A binder for this site on FlgN has a chemical problem to solve. The surface is helical and rich in charged side chains, mostly glutamates and lysines, with greasy ones set among them. Burying a charge costs it the water around it, while covering a hydrophobic patch calls for a matching shape.

The target, FlgN from Hathewaya, has the sequence: MKEKLKDVLQREKGIFKELLGLLEEQHIFIVKNKSFDLESILEKIGDKNKEVAKIELERRSHLGDESMLDFVKRSEDEELELLYRDVKKLVYELKLQKETNETLVKQSLVFTNQLLNLLNPSKTNLKTYNSIGKVTR

The starting binder is a nanobody: QVQLVESGGGLVQPGRSLRLSCAASGYDISYRPMAWYRQAPGKQRELVASIIGEDRTDYADSVKGRFTISRDNGKNTVYLQMNSLKPEDTAVYYCNVEARNYWGQGTQVTVSS

This is the structural model for those sequences.
């Protein structure tokens, strides 16, 4: 079991590194307003998330009801502990980058809605018109 | 703390080659967007090459076919192979982490007779 979990964690680490790269690519496309590239990157992120779900199910199948932390502690295996620590760091980085991307998308959507309202003031119940330049990255 | 350290610059004759290295620490470069920029005296810093994902690359038109960006994830290092160097390639070359806007200190490349 210990060697199977090391193999799973090593593969999971690789999958998470790839996903982090895709999320950082998504970040760049959001900031630079690259709409066509955003559609393509969403598909790649979706496919990678399927790989994450599959590897997470495999990891749980080896652990049953035991937590990964408890198994690592009782194993007293330095390699397994380092792999687990590396995976936890990647999970934290993934969470932060995902939250950053979500925030950037929300800010871009708010700006777009404000611009649309300025172009169609009759639909939005009389708003003060401002000249809003194109947002550049 | 993230650090990017460029090396491999120098003075070379036109037509020769140089290989630049960018060693990263505190940041795992695997699959993440990385780039080389350059700045000639009195000019704005310009994109030279970028690498994203496994090996998706893009180049400025002025260097396409002559320069190659690559990386070694095991060494956490990005490279720029510069072939057929021209005097207009003279600049300080900077390594950059695109998503985080981290920059190295740069390495001077001078192409002159």
């Amino acid at each position: 079991m210990k060697e199977k979990l090391k193999d799973v964690l090593q593969r999971e680490k690789g999958i998470f590194k790839e996903l982090l790269g895709l999320l950082e690519e998504q970040h760049i496309f959001i900031v630079k307003n690259k709409s066509f590239d955003l559609e393509s990157i969403l598909e790649k992120i979706g496919d990678k998330n399927k790989e994450v779900a599959k590897i997470e199910l495999e990891r749980r199948s080896h652990l049953g009801d035991e937590s990964m932390l408890d198994f690592v502690k009782r194993s007293e295996d330095e390699e397994l502990e380092l792999l687990y620590r590396d995976v936890k760091k990647l999970v934290y980085e993934l969470k932060l980058q995902k939250e950053t991307n979500e925030t950037l998308v929300k800010q871009s959507l708010v700006f777009t809605n404000q611009l649309l309202n300025l172009l169609n003031p009759s639909k939005t119940n009389l708003k003060t018109y401002n000249s809003i330049g194109k947002v550049t990255r | 703390q993230v650090q990017l350290v460029e090396s491999g610059g120098g003075l070379v004759q036109p037509g020769r080659s140089l290989r630049l290295s960018c060693a990263a620490s505190g940041y795992d470069i695997s699959y993440r967007p990385m780039a080389w920029y350059r700045q000639a005296p009195g000019k704005q810093r310009e994109l030279v090459a970028s690498i994203i994902g496994e090996d998706r690359t893009d180049y400025a038109d002025s260097v396409k076919g002559r320069f190659t960006i690559s990386r070694d994830n095991g060494k956490n290092t990005v490279y720029l192979q510069m072939n057929s160097l021209k005097p207009e390639d003279t600049a300080v070359y900077y390594c950059n982490v695109e998503a985080r806007n981290y920059w190295g200190q740069g390495t001077q490349v001078t192409v002159s007779s």

Residues are numbered sequentially along each chain, not by an antibody scheme. All structures and outcomes here are predictions from a model, and none has been checked by measurement. Each design is compared with the baseline, the best design up to that point.

What happens to binding if we go with I52→L, where the binder's CDR2 isoleucine rests against target E25? It is predicted to improve, and L52 enters the baseline. Leucine keeps E25 and also reaches target F29, probably because it branches farther from the backbone. The binder's G53 backbone gains a hydrogen bond to E25, while its Y31 loses one to target E18 and its R56 loses a salt bridge to E25.

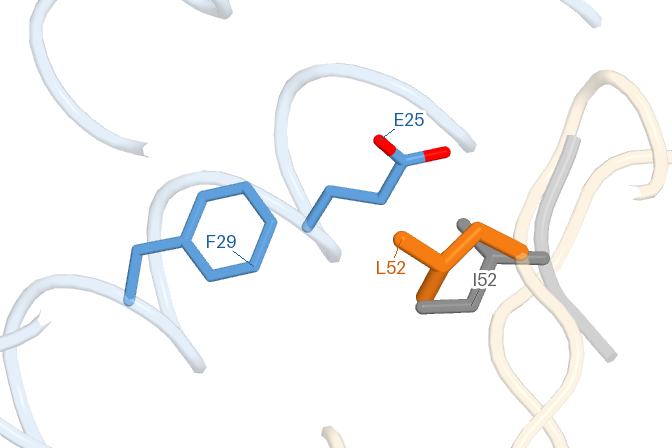
I52→L beside target E25 and F29, with the old side chain in gray, the new one in orange and the target's residues in blue. In every panel, a dashed line is a polar contact in that particular model; the text goes by what most predictions agree on, which may be fewer bonds.

Should E98→M bind worse than the baseline, given that this CDR3 glutamate lies against target I28 and forms a salt bridge with target K32? No, it should bind about the same, so the baseline stands. Methionine keeps I28 but gives up the bridge. Elsewhere, binder R56 pairs with target E25 again and binder R100 hydrogen-bonds to target Q97. The gains may offset the loss, or the bridge may be worth little.

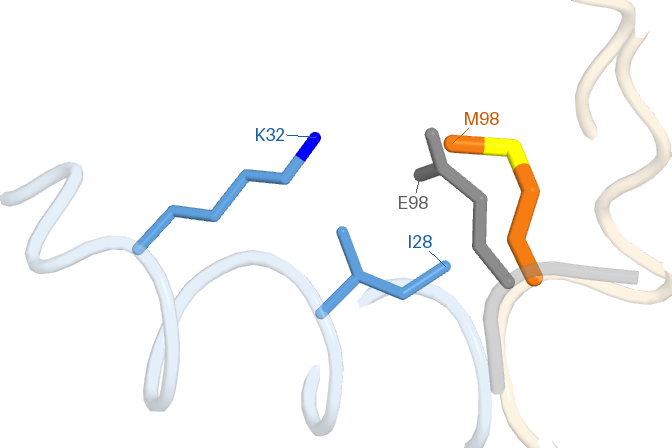
E98→M with target I28 and K32.

What is the verdict on P33→A, which replaces a CDR1 proline nestled against target E24, E25 and I28? Detrimental, the model says, and the edit is dropped. Alanine only grazes I28, and a new hydrogen bond from binder R100 to target Q97 does not compensate. Proline's ring probably fills this space and may also steady the loop.

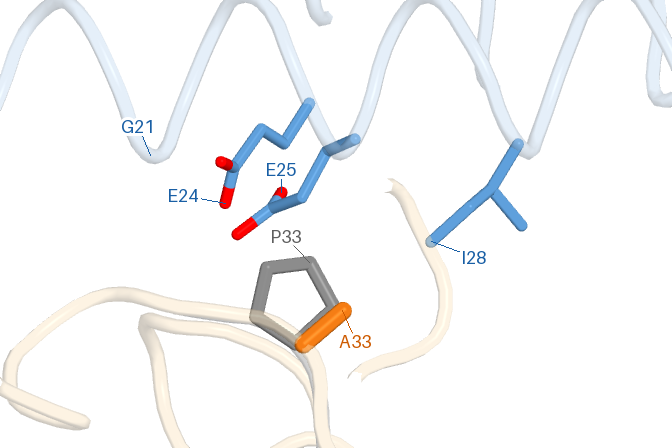
P33→A with target G21, E24, E25 and I28.

What happens if we combine L52→I and E54→S, when the binder's leucine covers target E25 and F29 and its glutamate just brushes target E25 and K44? Predicted binding gets weaker, so we keep neither. Isoleucine loses F29 and serine makes no lasting contact, though binder Y31 regains its hydrogen bond to target E18. Undoing the earlier leucine edit could explain the decline, leaving serine's share unknown.

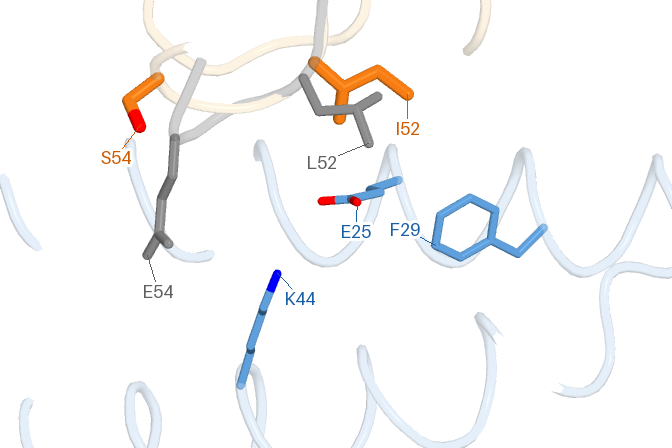
L52→I and E54→S with target E25, F29 and K44.

Binder R32 lies along target L20 and E24 and forms a salt bridge with E24, while binder L52 touches E25 and F29. Should a design with R32→N and L52→H bind worse? Yes, it is expected to be far worse, and the baseline stays. Asparagine still touches E24 but loses the bridge and L20. Histidine touches and hydrogen-bonds to E25 but misses F29. New contacts from binder R56 to target E25 and binder A99 to target H27 do not rescue it. Both the lost charge pair and the lost hydrophobic contact are plausible causes.

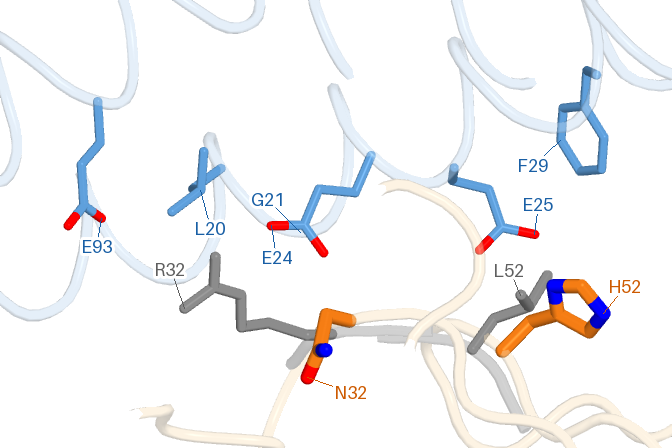
R32→N and L52→H with target L20, G21, E24, E25, F29 and E93.

And the verdict on L52→S with E54→G, replacing the binder's leucine at target E25 and F29 and its glutamate at the fringe of E25 and K44? Strongly detrimental in the prediction, so both are discarded. The model cannot place this binder reliably, so there are no new contacts to read. Serine may offer too little hydrophobic surface, and glycine may loosen CDR2.

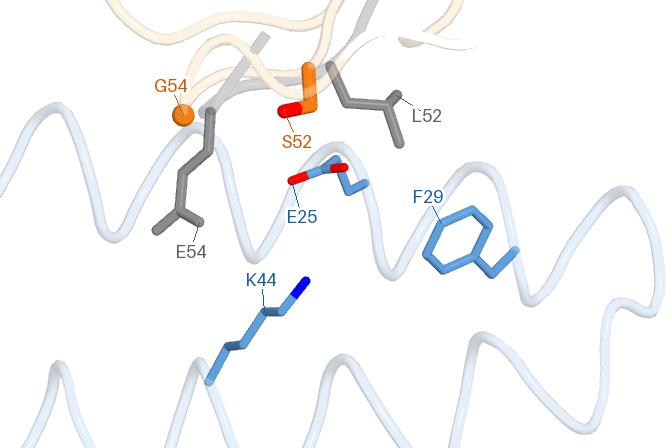
L52→S and E54→G with target E25, F29 and K44.

What does A99→Y do to binding, at a CDR3 alanine that touches target E24? Modelled binding gets much weaker, and alanine stays. Tyrosine reaches target H27 and Q97 as well as E24, and binder R56 meets target F29, but binder P33 loses target E25. The added contacts do not explain the result; perhaps the large ring pushes neighboring residues out of position.

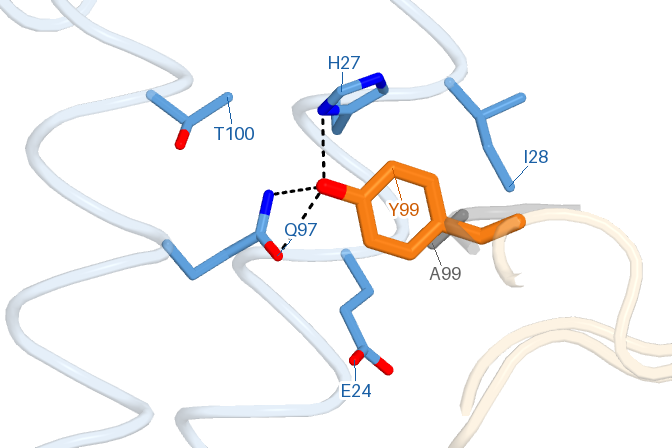
A99→Y with target E24, H27, I28, Q97 and T100.

Is a design with Y31→F and A99→V likely to bind worse, when the binder's CDR1 tyrosine lies over target K17 and E18 and its alanine meets E24? No, it should bind better, and both edits join the baseline. Phenylalanine keeps the tyrosine's partners, valine touches target H27 and I28 along with E24, and binder R100 hydrogen-bonds to target Q97. Valine may fill a space too tight for tyrosine, although this design alone cannot divide the credit.

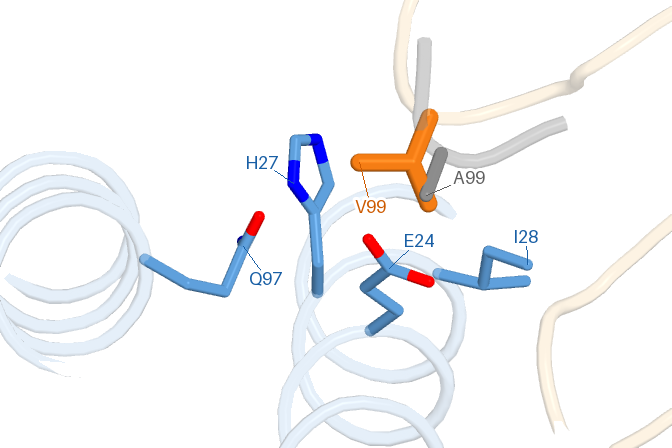
A99→V with target E24, H27, I28 and Q97.

How do we judge Y27→I with E98→M, where the binder's CDR1 tyrosine skims target E24 and its glutamate now touches only I28? Beneficial, by prediction, and both are carried forward. Isoleucine has no stable target contact, and methionine keeps I28. Binder D28 settles against target K17, but binder E54 loses a salt bridge to target K44, and binder R56 comes near that like charge. These contacts do not clearly explain the gain. Methionine plausibly suits greasy I28, yet it was neutral alone on an earlier baseline, so the credit stays with the pair.

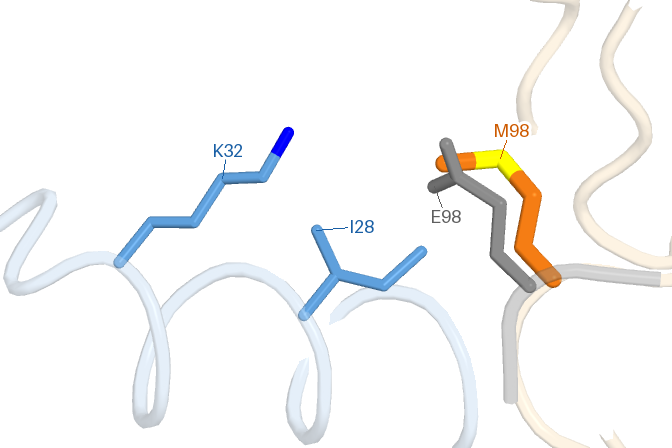
E98→M with target I28 and K32.

What happens with L52→I alone on this baseline, where the leucine still spans target E25 and F29? Binding is predicted to weaken, so leucine remains. Isoleucine touches E25 and I28 but loses F29, and moving binder R56 away from target K44 does not make up for it. The two side chains are isomers, which points to shape, and the reach to F29, as the reason.

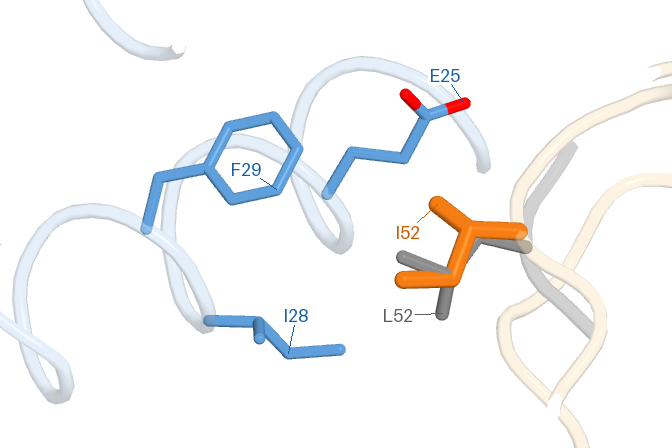
L52→I with target E25, I28 and F29.

Binder F31 covers target K17 and E18, and binder V99 sits against E24, H27 and I28. Should F31→N with V99→N bind worse? Yes, far worse in the model, and neither is kept. N31 only skirts target K17, E18 and G21. N99 touches H27 and I28 and hydrogen-bonds to H27 and the E24 backbone, while binder E54 regains its bridge to target K44. The new polar bonds probably fail to repay the lost hydrophobic cover and the cost of taking amides out of water.

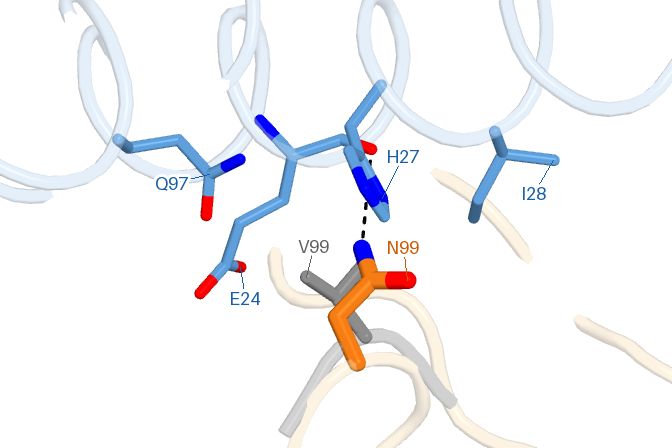
V99→N with target E24, H27, I28 and Q97.

What is the verdict on F31→V with V99→T, replacing the binder's ring over target K17 and E18 and its valine against E24, H27 and I28? The prediction is strongly detrimental, and the baseline holds. Both new residues keep those partners, and threonine adds a hydrogen bond to E24. Binder E54 pairs with target K44, and binder R56 moves away from it. The contacts alone would not suggest such a drop. Valine may cover too little at 31, threonine's hydroxyl may be costly to bury at 99, or both.

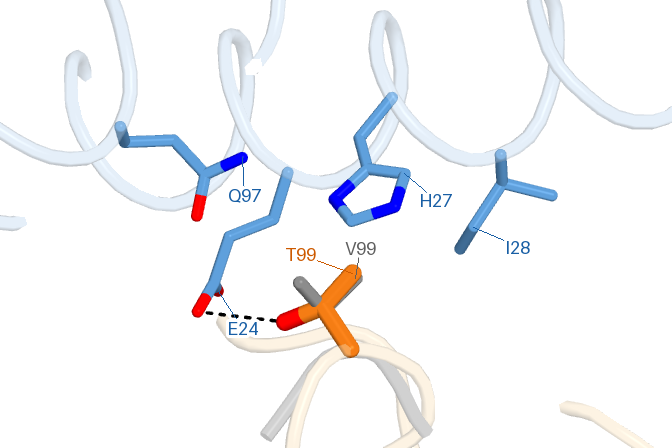
V99→T with target E24, H27, I28 and Q97.

What if we go with F31→L and G53→K, when the binder's phenylalanine rests on target K17 and E18 and its CDR2 glycine lightly touches E25? Computed binding gets weaker, so both are set aside. Leucine keeps K17 and E18, and K53 hydrogen-bonds to E25 through its backbone, without forming a salt bridge. Binder E54 pairs with target K44 as binder R56 leaves it, but binder D28 loses both its packing and its salt bridge with target K17. That loss may be the cause, though we cannot assign it to either edit.

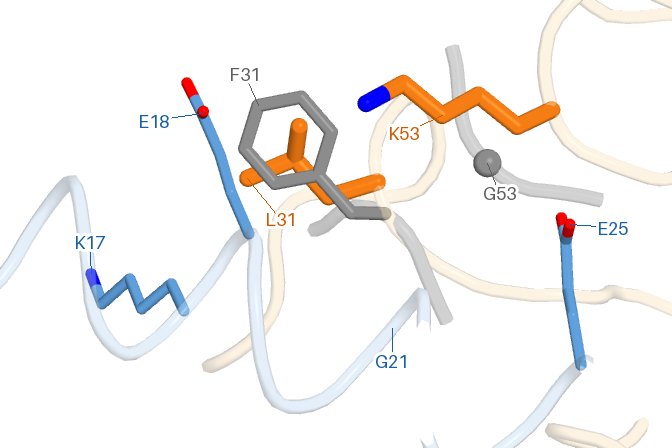
F31→L and G53→K with target K17, E18, G21 and E25.

Would D28→N bind worse, given that this CDR1 aspartate presses against target K17 and forms a salt bridge with it? Yes, worse than the baseline by prediction, so aspartate stays. Asparagine is nearly the same size but uncharged, and it makes only glancing contact with K17. The charge is probably what holds the pair together.

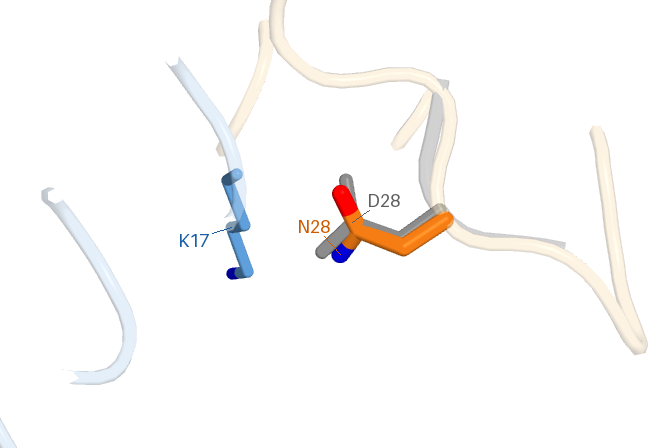
D28→N with target K17.

And the verdict on F31→Y, at the binder's ring over target K17 and E18? Neutral in the model, so the baseline keeps phenylalanine. Tyrosine touches the same residues, and its hydroxyl seems to matter little. This suggests that A99→V supplied most of the earlier gain it shared with Y31→F.

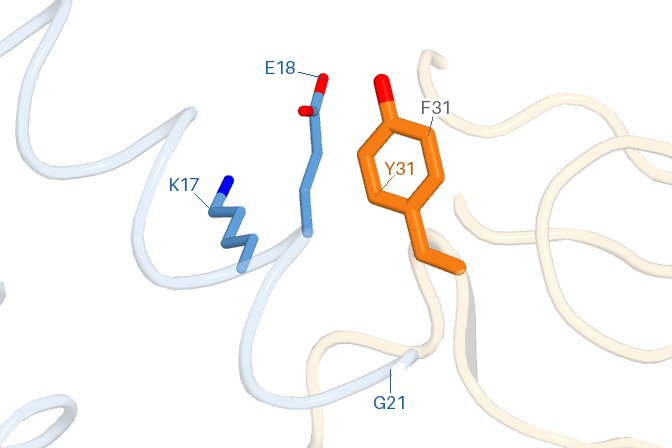
F31→Y with target K17, E18 and G21.

The best design overall carries Y27→I, Y31→F, I52→L, E98→M and A99→V. It has a confidently modelled interface and is predicted to bind far better than the starting nanobody.

Its sequence is: QVQLVESGGGLVQPGRSLRLSCAASGIDISFRPMAWYRQAPGKQRELVASILGEDRTDYADSVKGRFTISRDNGKNTVYLQMNSLKPEDTAVYYCNVMVRNYWGQGTQVTVSS

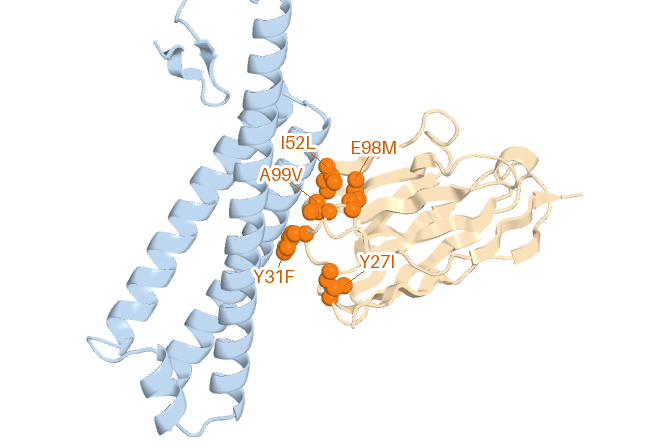
The whole final complex, with the target in pale blue, the binder in pale orange and the side chains that differ from the start as orange spheres.

For this target, the predictions favor well-fitted hydrophobic side chains supported by selected charge pairs. In CDR1, they favor aspartate at 28 facing target K17, an aromatic ring at 31 over K17 and E18, and proline at 33 against E24 and I28. Binder R32 bridges target E24 and E93 and looks worth keeping, although it is only ever replaced alongside another edit. In CDR2, they favor leucine at 52 to reach target F29, which binder R56 also touches while pairing with target D37. In CDR3, they favor a compact nonpolar residue such as valine at 99, against target E24, H27 and I28. Methionine at 98 also meets I28, with a benefit seen only together with isoleucine at 27.

The predictions weigh against removing the charge at 28, shrinking 33 to alanine, putting isoleucine at 52 or placing a bulky ring at 99. Designs with polar residues at 52 or 99, or without the ring at 31, also fare poorly, though always with a second edit present. Here an extra hydrogen bond appears to be a poor trade for a snug hydrophobic fit.